Student: The target is a TNase-like domain-containing protein from Magnetospirillum moscoviense, or possibly one domain of it.

Target sequence: MLAASAAPAAEPLPGPIRAEVLRIIDGDTFQARLRVWLDTEVTVLVRVRRLDTDELHGPCRPRALSARDALTRLLPGWVTLTDIAHDKYGGRVDATVTLPDGTDLAAAMAGWGKACR

Starting binder: MSFEEEFERIYKEFEEFLKEAKKILSQETEDGEALFLIVFLRLASLYRKLQALVNANNGDPKYIKKLEKLEKLMKEKAEEAKRQKRRRRRRRQ

The two are predicted to dock like this:
Amino acid sequence: MLAASAAPAAEPLPGPIRAEVLRIIDGDTFQARLRVWLDTEVTVLVRVRRLDTDELHGPCRPRALSARDALTRLLPGWVTLTDIAHDKYGGRVDATVTLPDGTDLAAAMAGWGKACR
Amino acid sequence: MSFEEEFERIYKEFEEFLKEAKKILSQETEDGEALFLIVFLRLASLYRKLQALVNANNGDPKYIKKLEKLEKLMKEKAEEAKRQKRRRRRRRQ
């Protein structure tokens, strides 16, 4: 009887889940509202998988601000989340983000990757 | 794996995650929203799998009844979660 201890609770949830974009935090993180099963609404921070931009409070603030501006221009009112998992910090989930036209957000943001060590 | 074995396996997993949802609702609110989302999405996914299994098994009324009970229970839990969310919003920063 070990099924409970071997439960796959940690594996990412495949989605897709529609998410309404509420506000941009930085170049790789935004706040979203998800409407899920049974008319349940949840607001969380979404960290974009495969995207790592410069920190707003780090040595490359101008690039970090530029990345945030780029994310703001690219993110429409809603997106699709897949491969969703809890990030153990601060009300955040990690997810692959797809735009309404099918574009992978991380790929669209490729030029804005972290440059500072 | 037989229909009955697969249904029972997923049903048990559903019950385990439901217990997890209860723990999250009783804990700190900040991490609770993200954890609640993950557990709730997992429950939804498991429910859809059970639904698909029952449909593939000619919609046996015994198991349709089980699905109906789960859905009703989850509707009650979703409403309870909404009420708790309103109370937590009053605490503010």

Where is the site?

Tutor: It spans the target's strands around Val36 to Val44 and Ile84 to His86, plus nearby loops. The binder meets it mainly with its second helix, flanked by the first and third. All structures and outcomes here come from computer prediction, and real binding may differ.

Student: What does Ala44Ile/Lys82Glu do to the starting binder?

Tutor: Predicted binding is much weaker. Ile44 adds the target's Val36 to alanine's contact with Trp37, and Glu82 grazes the target's Glu41. However, the binder's Phe14 and Phe36 lose their contacts. Either change could be responsible.

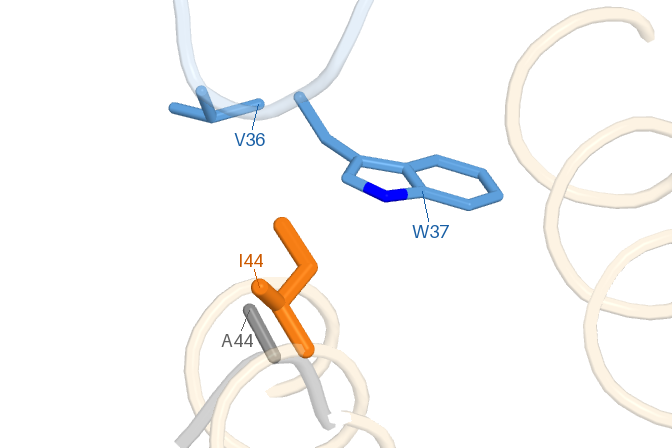
Ala44Ile beside the target's Val36 and Trp37, with the old side chain gray, the new one orange and target residues blue. Each close-up shows one of several predicted models, with close polar atoms joined by dashes; some don't hold up in repeat predictions, and the text doesn't count them.

Student: And Lys12Arg/Phe40Met?

Tutor: This variant is expected to be a stronger binder and becomes the parent. Position 12 stays off the interface. Met40 keeps the target's Val36, Trp37 and Leu38 but leaves Thr40, while the binder's Leu41 and Leu43 gain the target's Ile84 and Trp37, respectively. Flexible methionine may let the helix settle closer, though neither change is isolated.

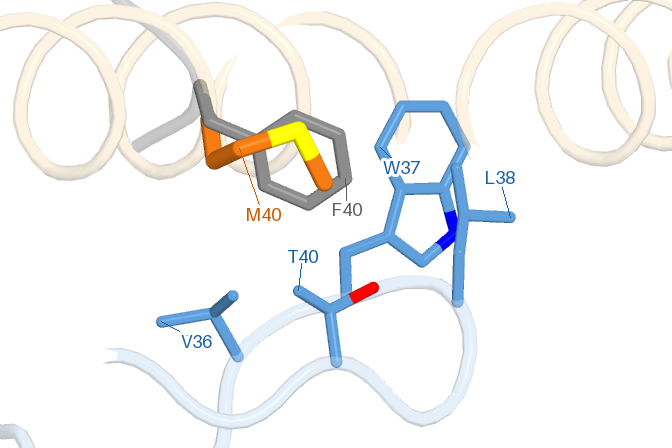
Phe40Met with the target's Val36, Trp37, Leu38 and Thr40.

Student: What about Leu43Met/Tyr47Asn?

Tutor: Predicted binding is reduced. Both positions still touch the target's Trp37, but small, polar asparagine probably covers it less well than tyrosine. The binder's Arg42 also loses a hydrogen bond to the backbone of the target's Glu11.

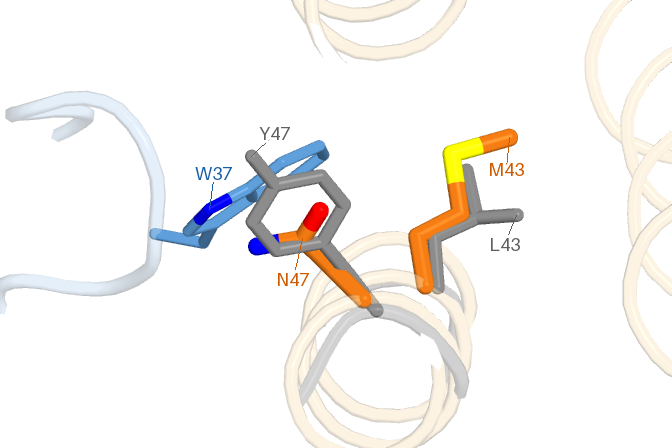
Leu43Met and Tyr47Asn beside the target's Trp37.

Student: Tyr47Arg by itself?

Tutor: Predicted binding is weaker. Arginine still meets the target's Trp37, but the binder's Ile38 and Met40 slip off the target's Val93 and Leu38, respectively. Both replacements at 47 suggest that an aromatic ring suits this spot.

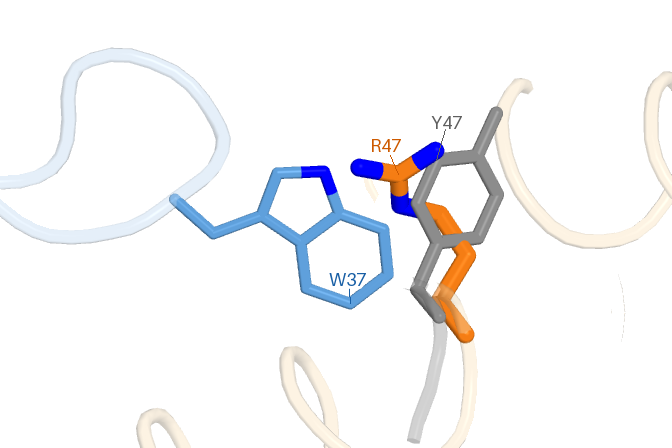
Tyr47Arg against the target's Trp37.

Student: How does Glu30Lys/Met74Pro fare?

Tutor: It is expected to be a weaker binder. Lys30 gives up glutamate's contact with the target's Gly90. Met74 touches the target's Trp37 and Leu38, whereas proline reaches only Trp37 and may distort the third helix.

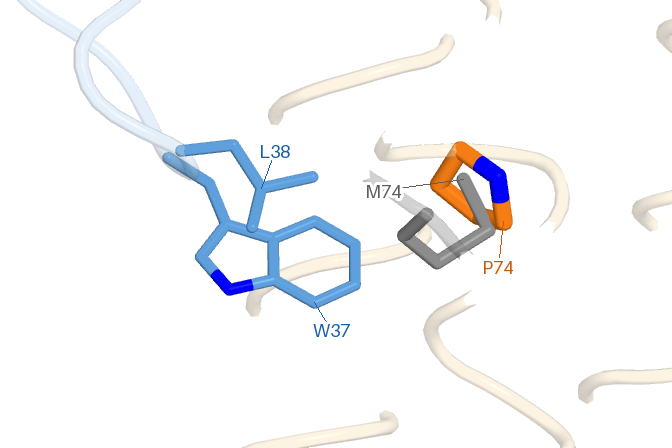
Met74Pro with the target's Trp37 and Leu38.

Student: And Glu30Asp?

Tutor: Predicted binding is essentially unchanged, so the parent stays. The shorter acid leaves the target's Gly90 and just brushes Gly91, suggesting that the Gly90 contact is dispensable.

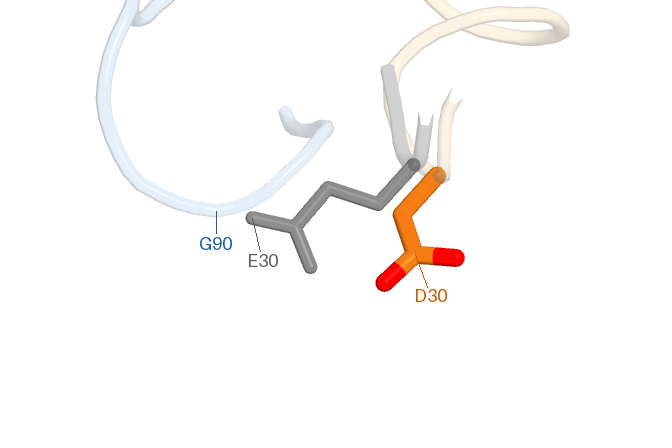
Glu30Asp near the target's Gly90.

Student: What happens with Ile38Met/Ile64Val?

Tutor: Predicted binding is about the same, and neither change is kept. Met38 retains the target's Leu13, Ile84, Ala85 and His86, trading Val93 for Ala9. Position 64 lies off the interface. The patch apparently accepts another sizeable hydrophobic residue.

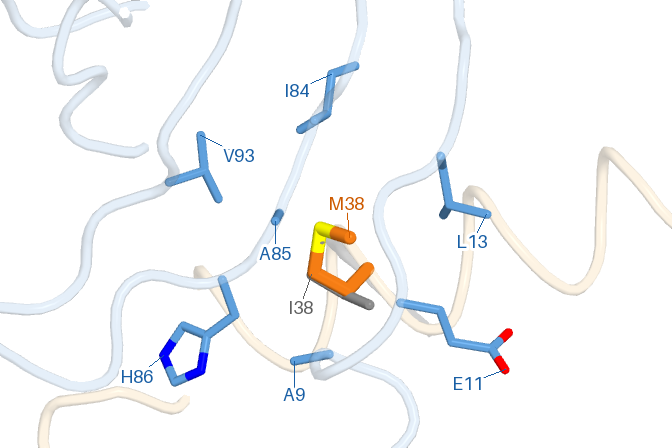
Ile38Met among the target's Ala9, Glu11, Leu13, Ile84, Ala85, His86 and Val93.

Student: What about Leu37Trp?

Tutor: Predicted binding is greatly reduced. The binder's leucine nestles among the target's Leu34, Val42, Val44 and Val93. Tryptophan touches only Thr40 and Val42 on the target, and the binder shifts, probably because the ring is too large for that hollow.

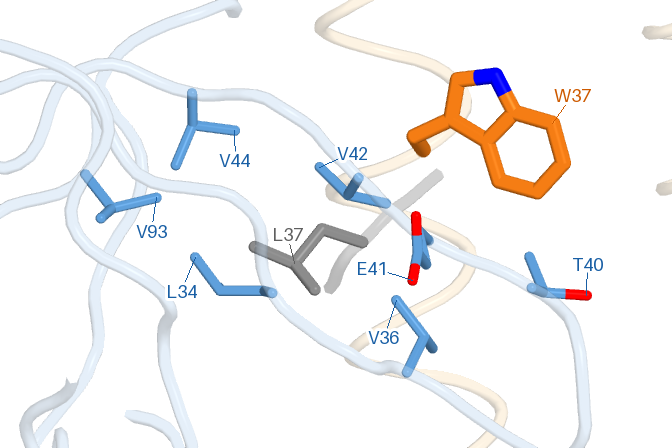
Leu37Trp with the target's Leu34, Val36, Thr40, Glu41, Val42, Val44 and Val93.

Student: And Ala44Trp/Lys75His?

Tutor: This is expected to be a weaker binder. Despite its bulk, Trp44 gains no partner beyond the target's Trp37. His75 hardly reaches the target's Leu38, which lysine lies against, and the binder's Met40 loses that leucine too.

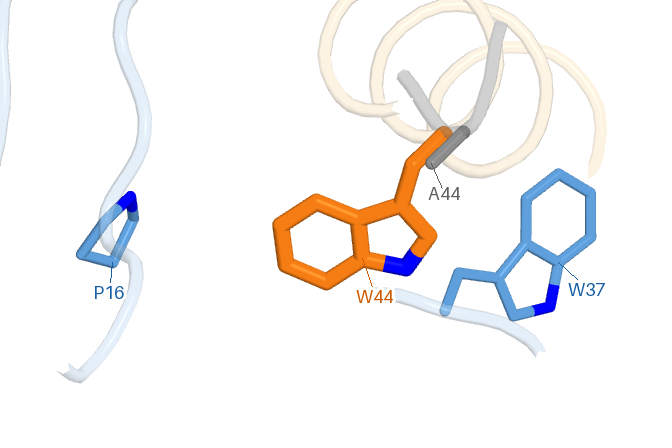
Ala44Trp near the target's Pro16 and Trp37.

Student: Asp31Ser/Ile38Thr?

Tutor: Predicted binding is weaker. Serine loses aspartate's hydrogen bonds to the target's His86 and the backbone of Gly90 and Gly91. Threonine keeps the target's Leu13 and His86 but loses Ile84, Ala85 and Val93. Both side chains may be too short.

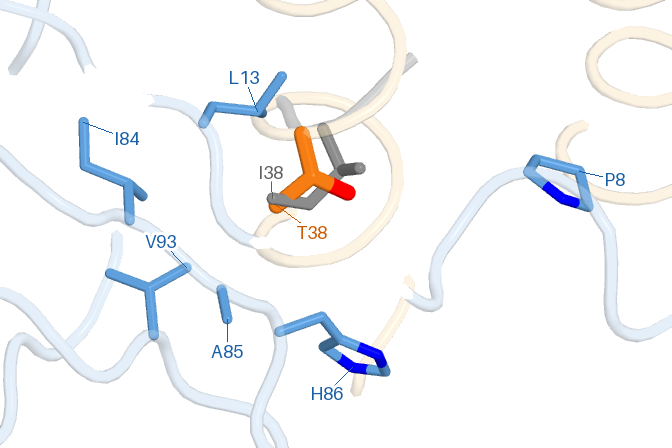
Ile38Thr with the target's Pro8, Leu13, Ile84, Ala85, His86 and Val93.

Student: What does Phe36Glu/Ala44Pro do?

Tutor: Predicted binding is far weaker, with no reliable placement of the binder. Glutamate puts a charge where phenylalanine covers the target's Thr40 and Val42, and proline may kink the main binding helix.

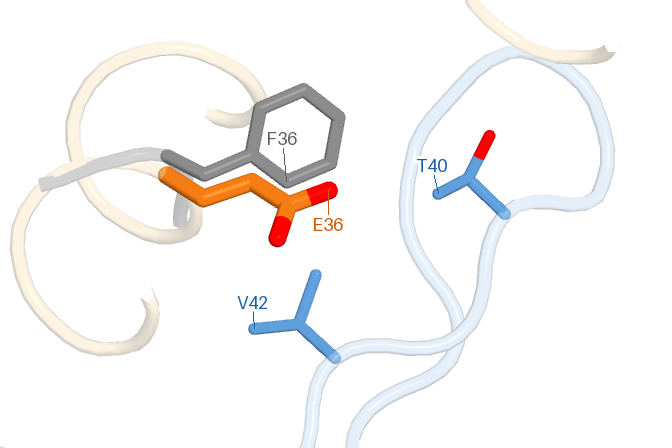
Phe36Glu with the target's Thr40 and Val42.

Student: And Leu35Glu/Ala44Val?

Tutor: It is expected to be a much weaker binder, again without a trustworthy pose. An acid replaces the leucine resting on the target's His86, and branched valine suits helices less than alanine. Their effects cannot be separated.

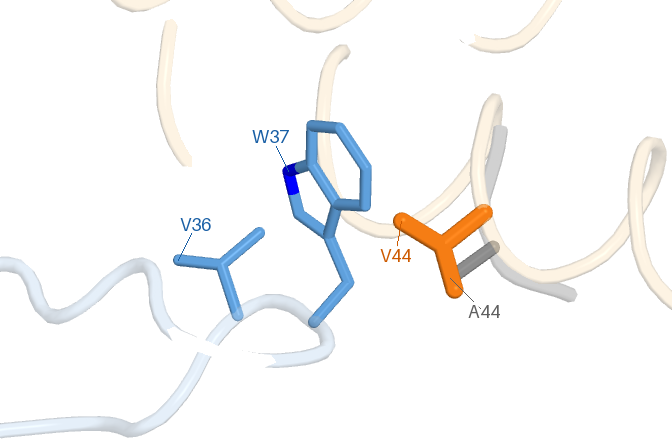
Ala44Val near the target's Val36 and Trp37.

Student: How about Phe14Tyr?

Tutor: Predicted binding is reduced. Either ring touches the target's Trp37, so the contacts don't explain it. Perhaps the added hydroxyl is unwelcome in these nonpolar surroundings.

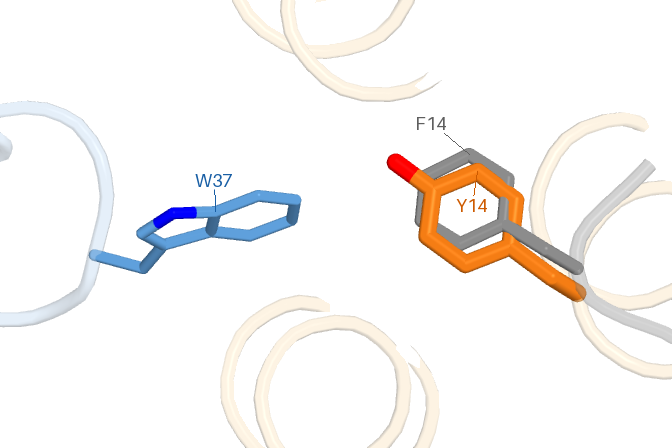
Phe14Tyr beside the target's Trp37.

Student: Phe17Tyr/Glu30Arg?

Tutor: Predicted binding is weaker. Tyr17 drops phenylalanine's contact with the target's Pro8, and Arg30 leaves the target's Gly90, only skimming Gly91. The binder's Phe36 also disengages, and its Met40 loses the target's Trp37.

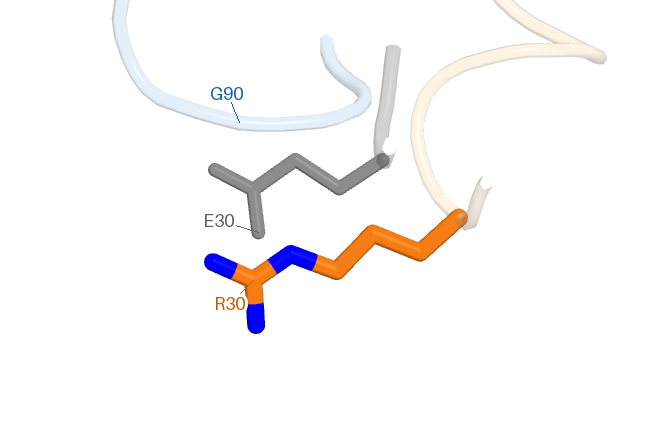
Glu30Arg near the target's Gly90.

Student: What comes of Ser26Ala/Phe36Leu?

Tutor: Predicted binding is improved, making this the parent. Position 26 stays off the target, though alanine may steady the first helix. Leu36 keeps the target's Val42 and releases Thr40, while the binder's Glu33 gains hydrogen bonds to the backbone of the target's Thr43. The smaller side chain may allow that approach, although the binder's Asp31 loses contacts and the credit could be shared.

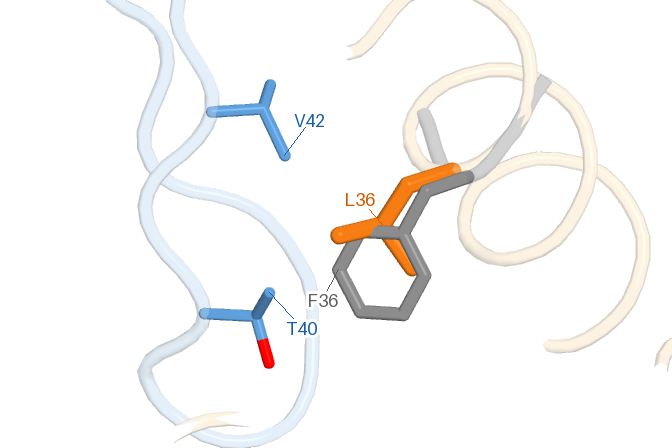
Phe36Leu with the target's Thr40 and Val42.

Student: And Lys82Glu alone?

Tutor: Predicted binding is much weaker. In this parent, Lys82 hydrogen-bonds to the backbone of the target's Leu38 and Asp39. Glutamate cannot donate such bonds and may be repelled by the target's Asp39 and Glu41. The binder moves, and its Phe14 and Glu33 lose contacts.

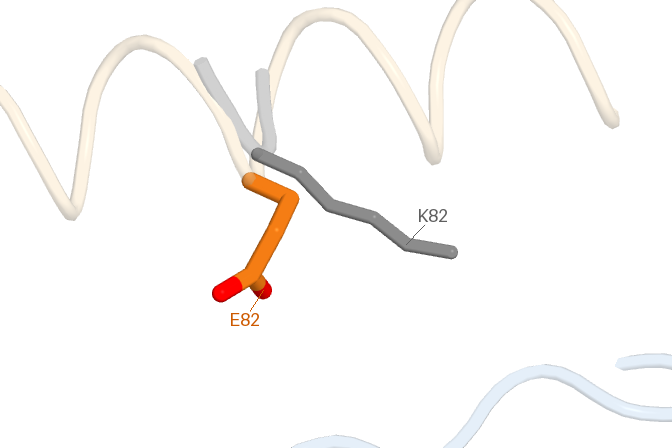
Lys82Glu, with the old binder superimposed on the new pose.

Student: What about Leu43Met/Lys82Glu?

Tutor: This too is expected to be a much weaker binder. Met43 loses leucine's contact with the target's Trp37, Glu82 loses lysine's hydrogen bonds, and the pose shifts. Lys82Glu alone could account for the drop.

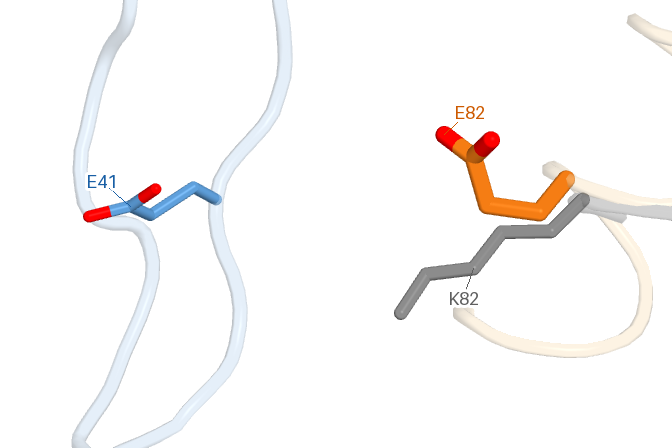
Lys82Glu near the target's Glu41, with the old binder superimposed on the new pose.

Student: And Lys82Glu/Arg89Asp?

Tutor: Predicted binding is sharply reduced. Neither acid holds a contact with the target, and the binder is displaced, again losing the bonds made by its Lys82.

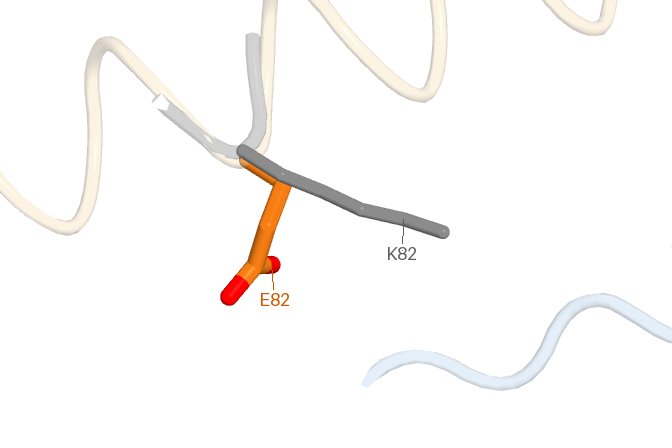
Lys82Glu, with the old binder overlaid on the new pose.

Student: Arg89Asp by itself?

Tutor: Predicted binding is stronger, and the change is kept. Arg89 has no lasting target contact, while Asp89 sits near the target's like-charged Glu41, so local contacts don't explain the gain. Farther away, the binder's Asp31 recovers hydrogen bonds to the target's His86 and Gly91 backbone, though some other bonds are lost.

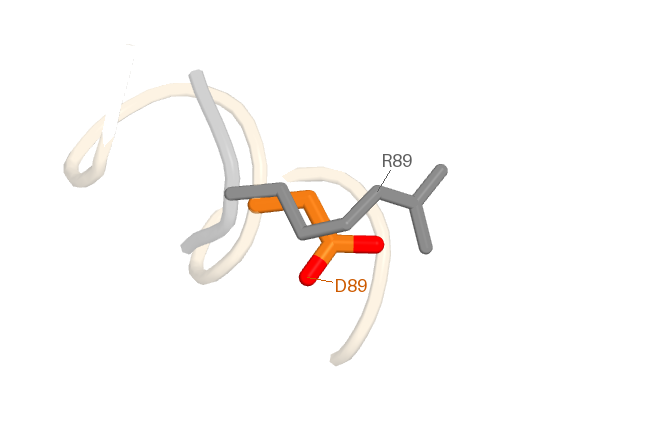
Arg89Asp, with the old binder overlaid on the new pose.

Student: Which design is best overall?

Tutor: That last variant, carrying Lys12Arg/Ser26Ala/Phe36Leu/Phe40Met/Arg89Asp. It is expected to be a much stronger binder than the start, with a confidently modelled interface.

Final binder: MSFEEEFERIYREFEEFLKEAKKILAQETEDGEALLLIVMLRLASLYRKLQALVNANNGDPKYIKKLEKLEKLMKEKAEEAKRQKRRRDRRRQ

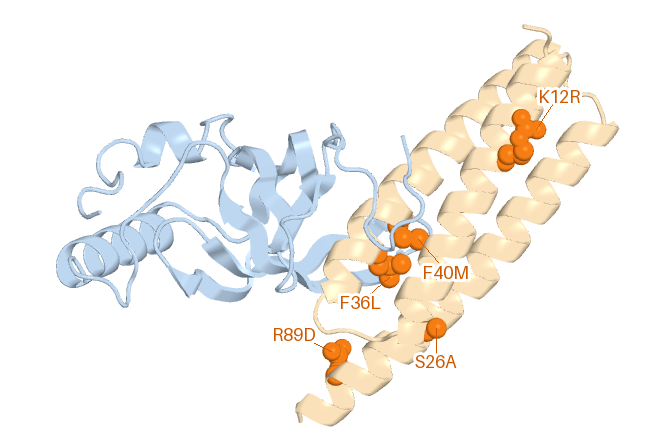
The final complex, with the target pale blue, the binder pale orange and changed side chains as orange spheres.

Student: So what does this target want?

Tutor: The predictions favor a hydrophobic second helix with well-fitted side chains. Binder position 37 suits leucine, in the hollow by the target's Val42 and Val44, and 38 takes isoleucine or methionine against the target's Leu13 and Ile84. Leucine at 36 and methionine at 40 are favored, though each arrives with another change. The target's Trp37 is best surrounded by the binder's Phe14, Met40, Leu43, Ala44, Tyr47 and Met74.

At the edges, the predictions favor the binder's Asp31 by the target's His86, Glu33 by the target's Thr43, and Lys82 by the target's Leu38 backbone. They most clearly disfavor tryptophan at 37 and glutamate at 82, and also tyrosine at 14 and arginine at 47. On evidence from paired changes only, they argue against helix prolines, acids at 35 or 36, and anything larger than alanine at 44.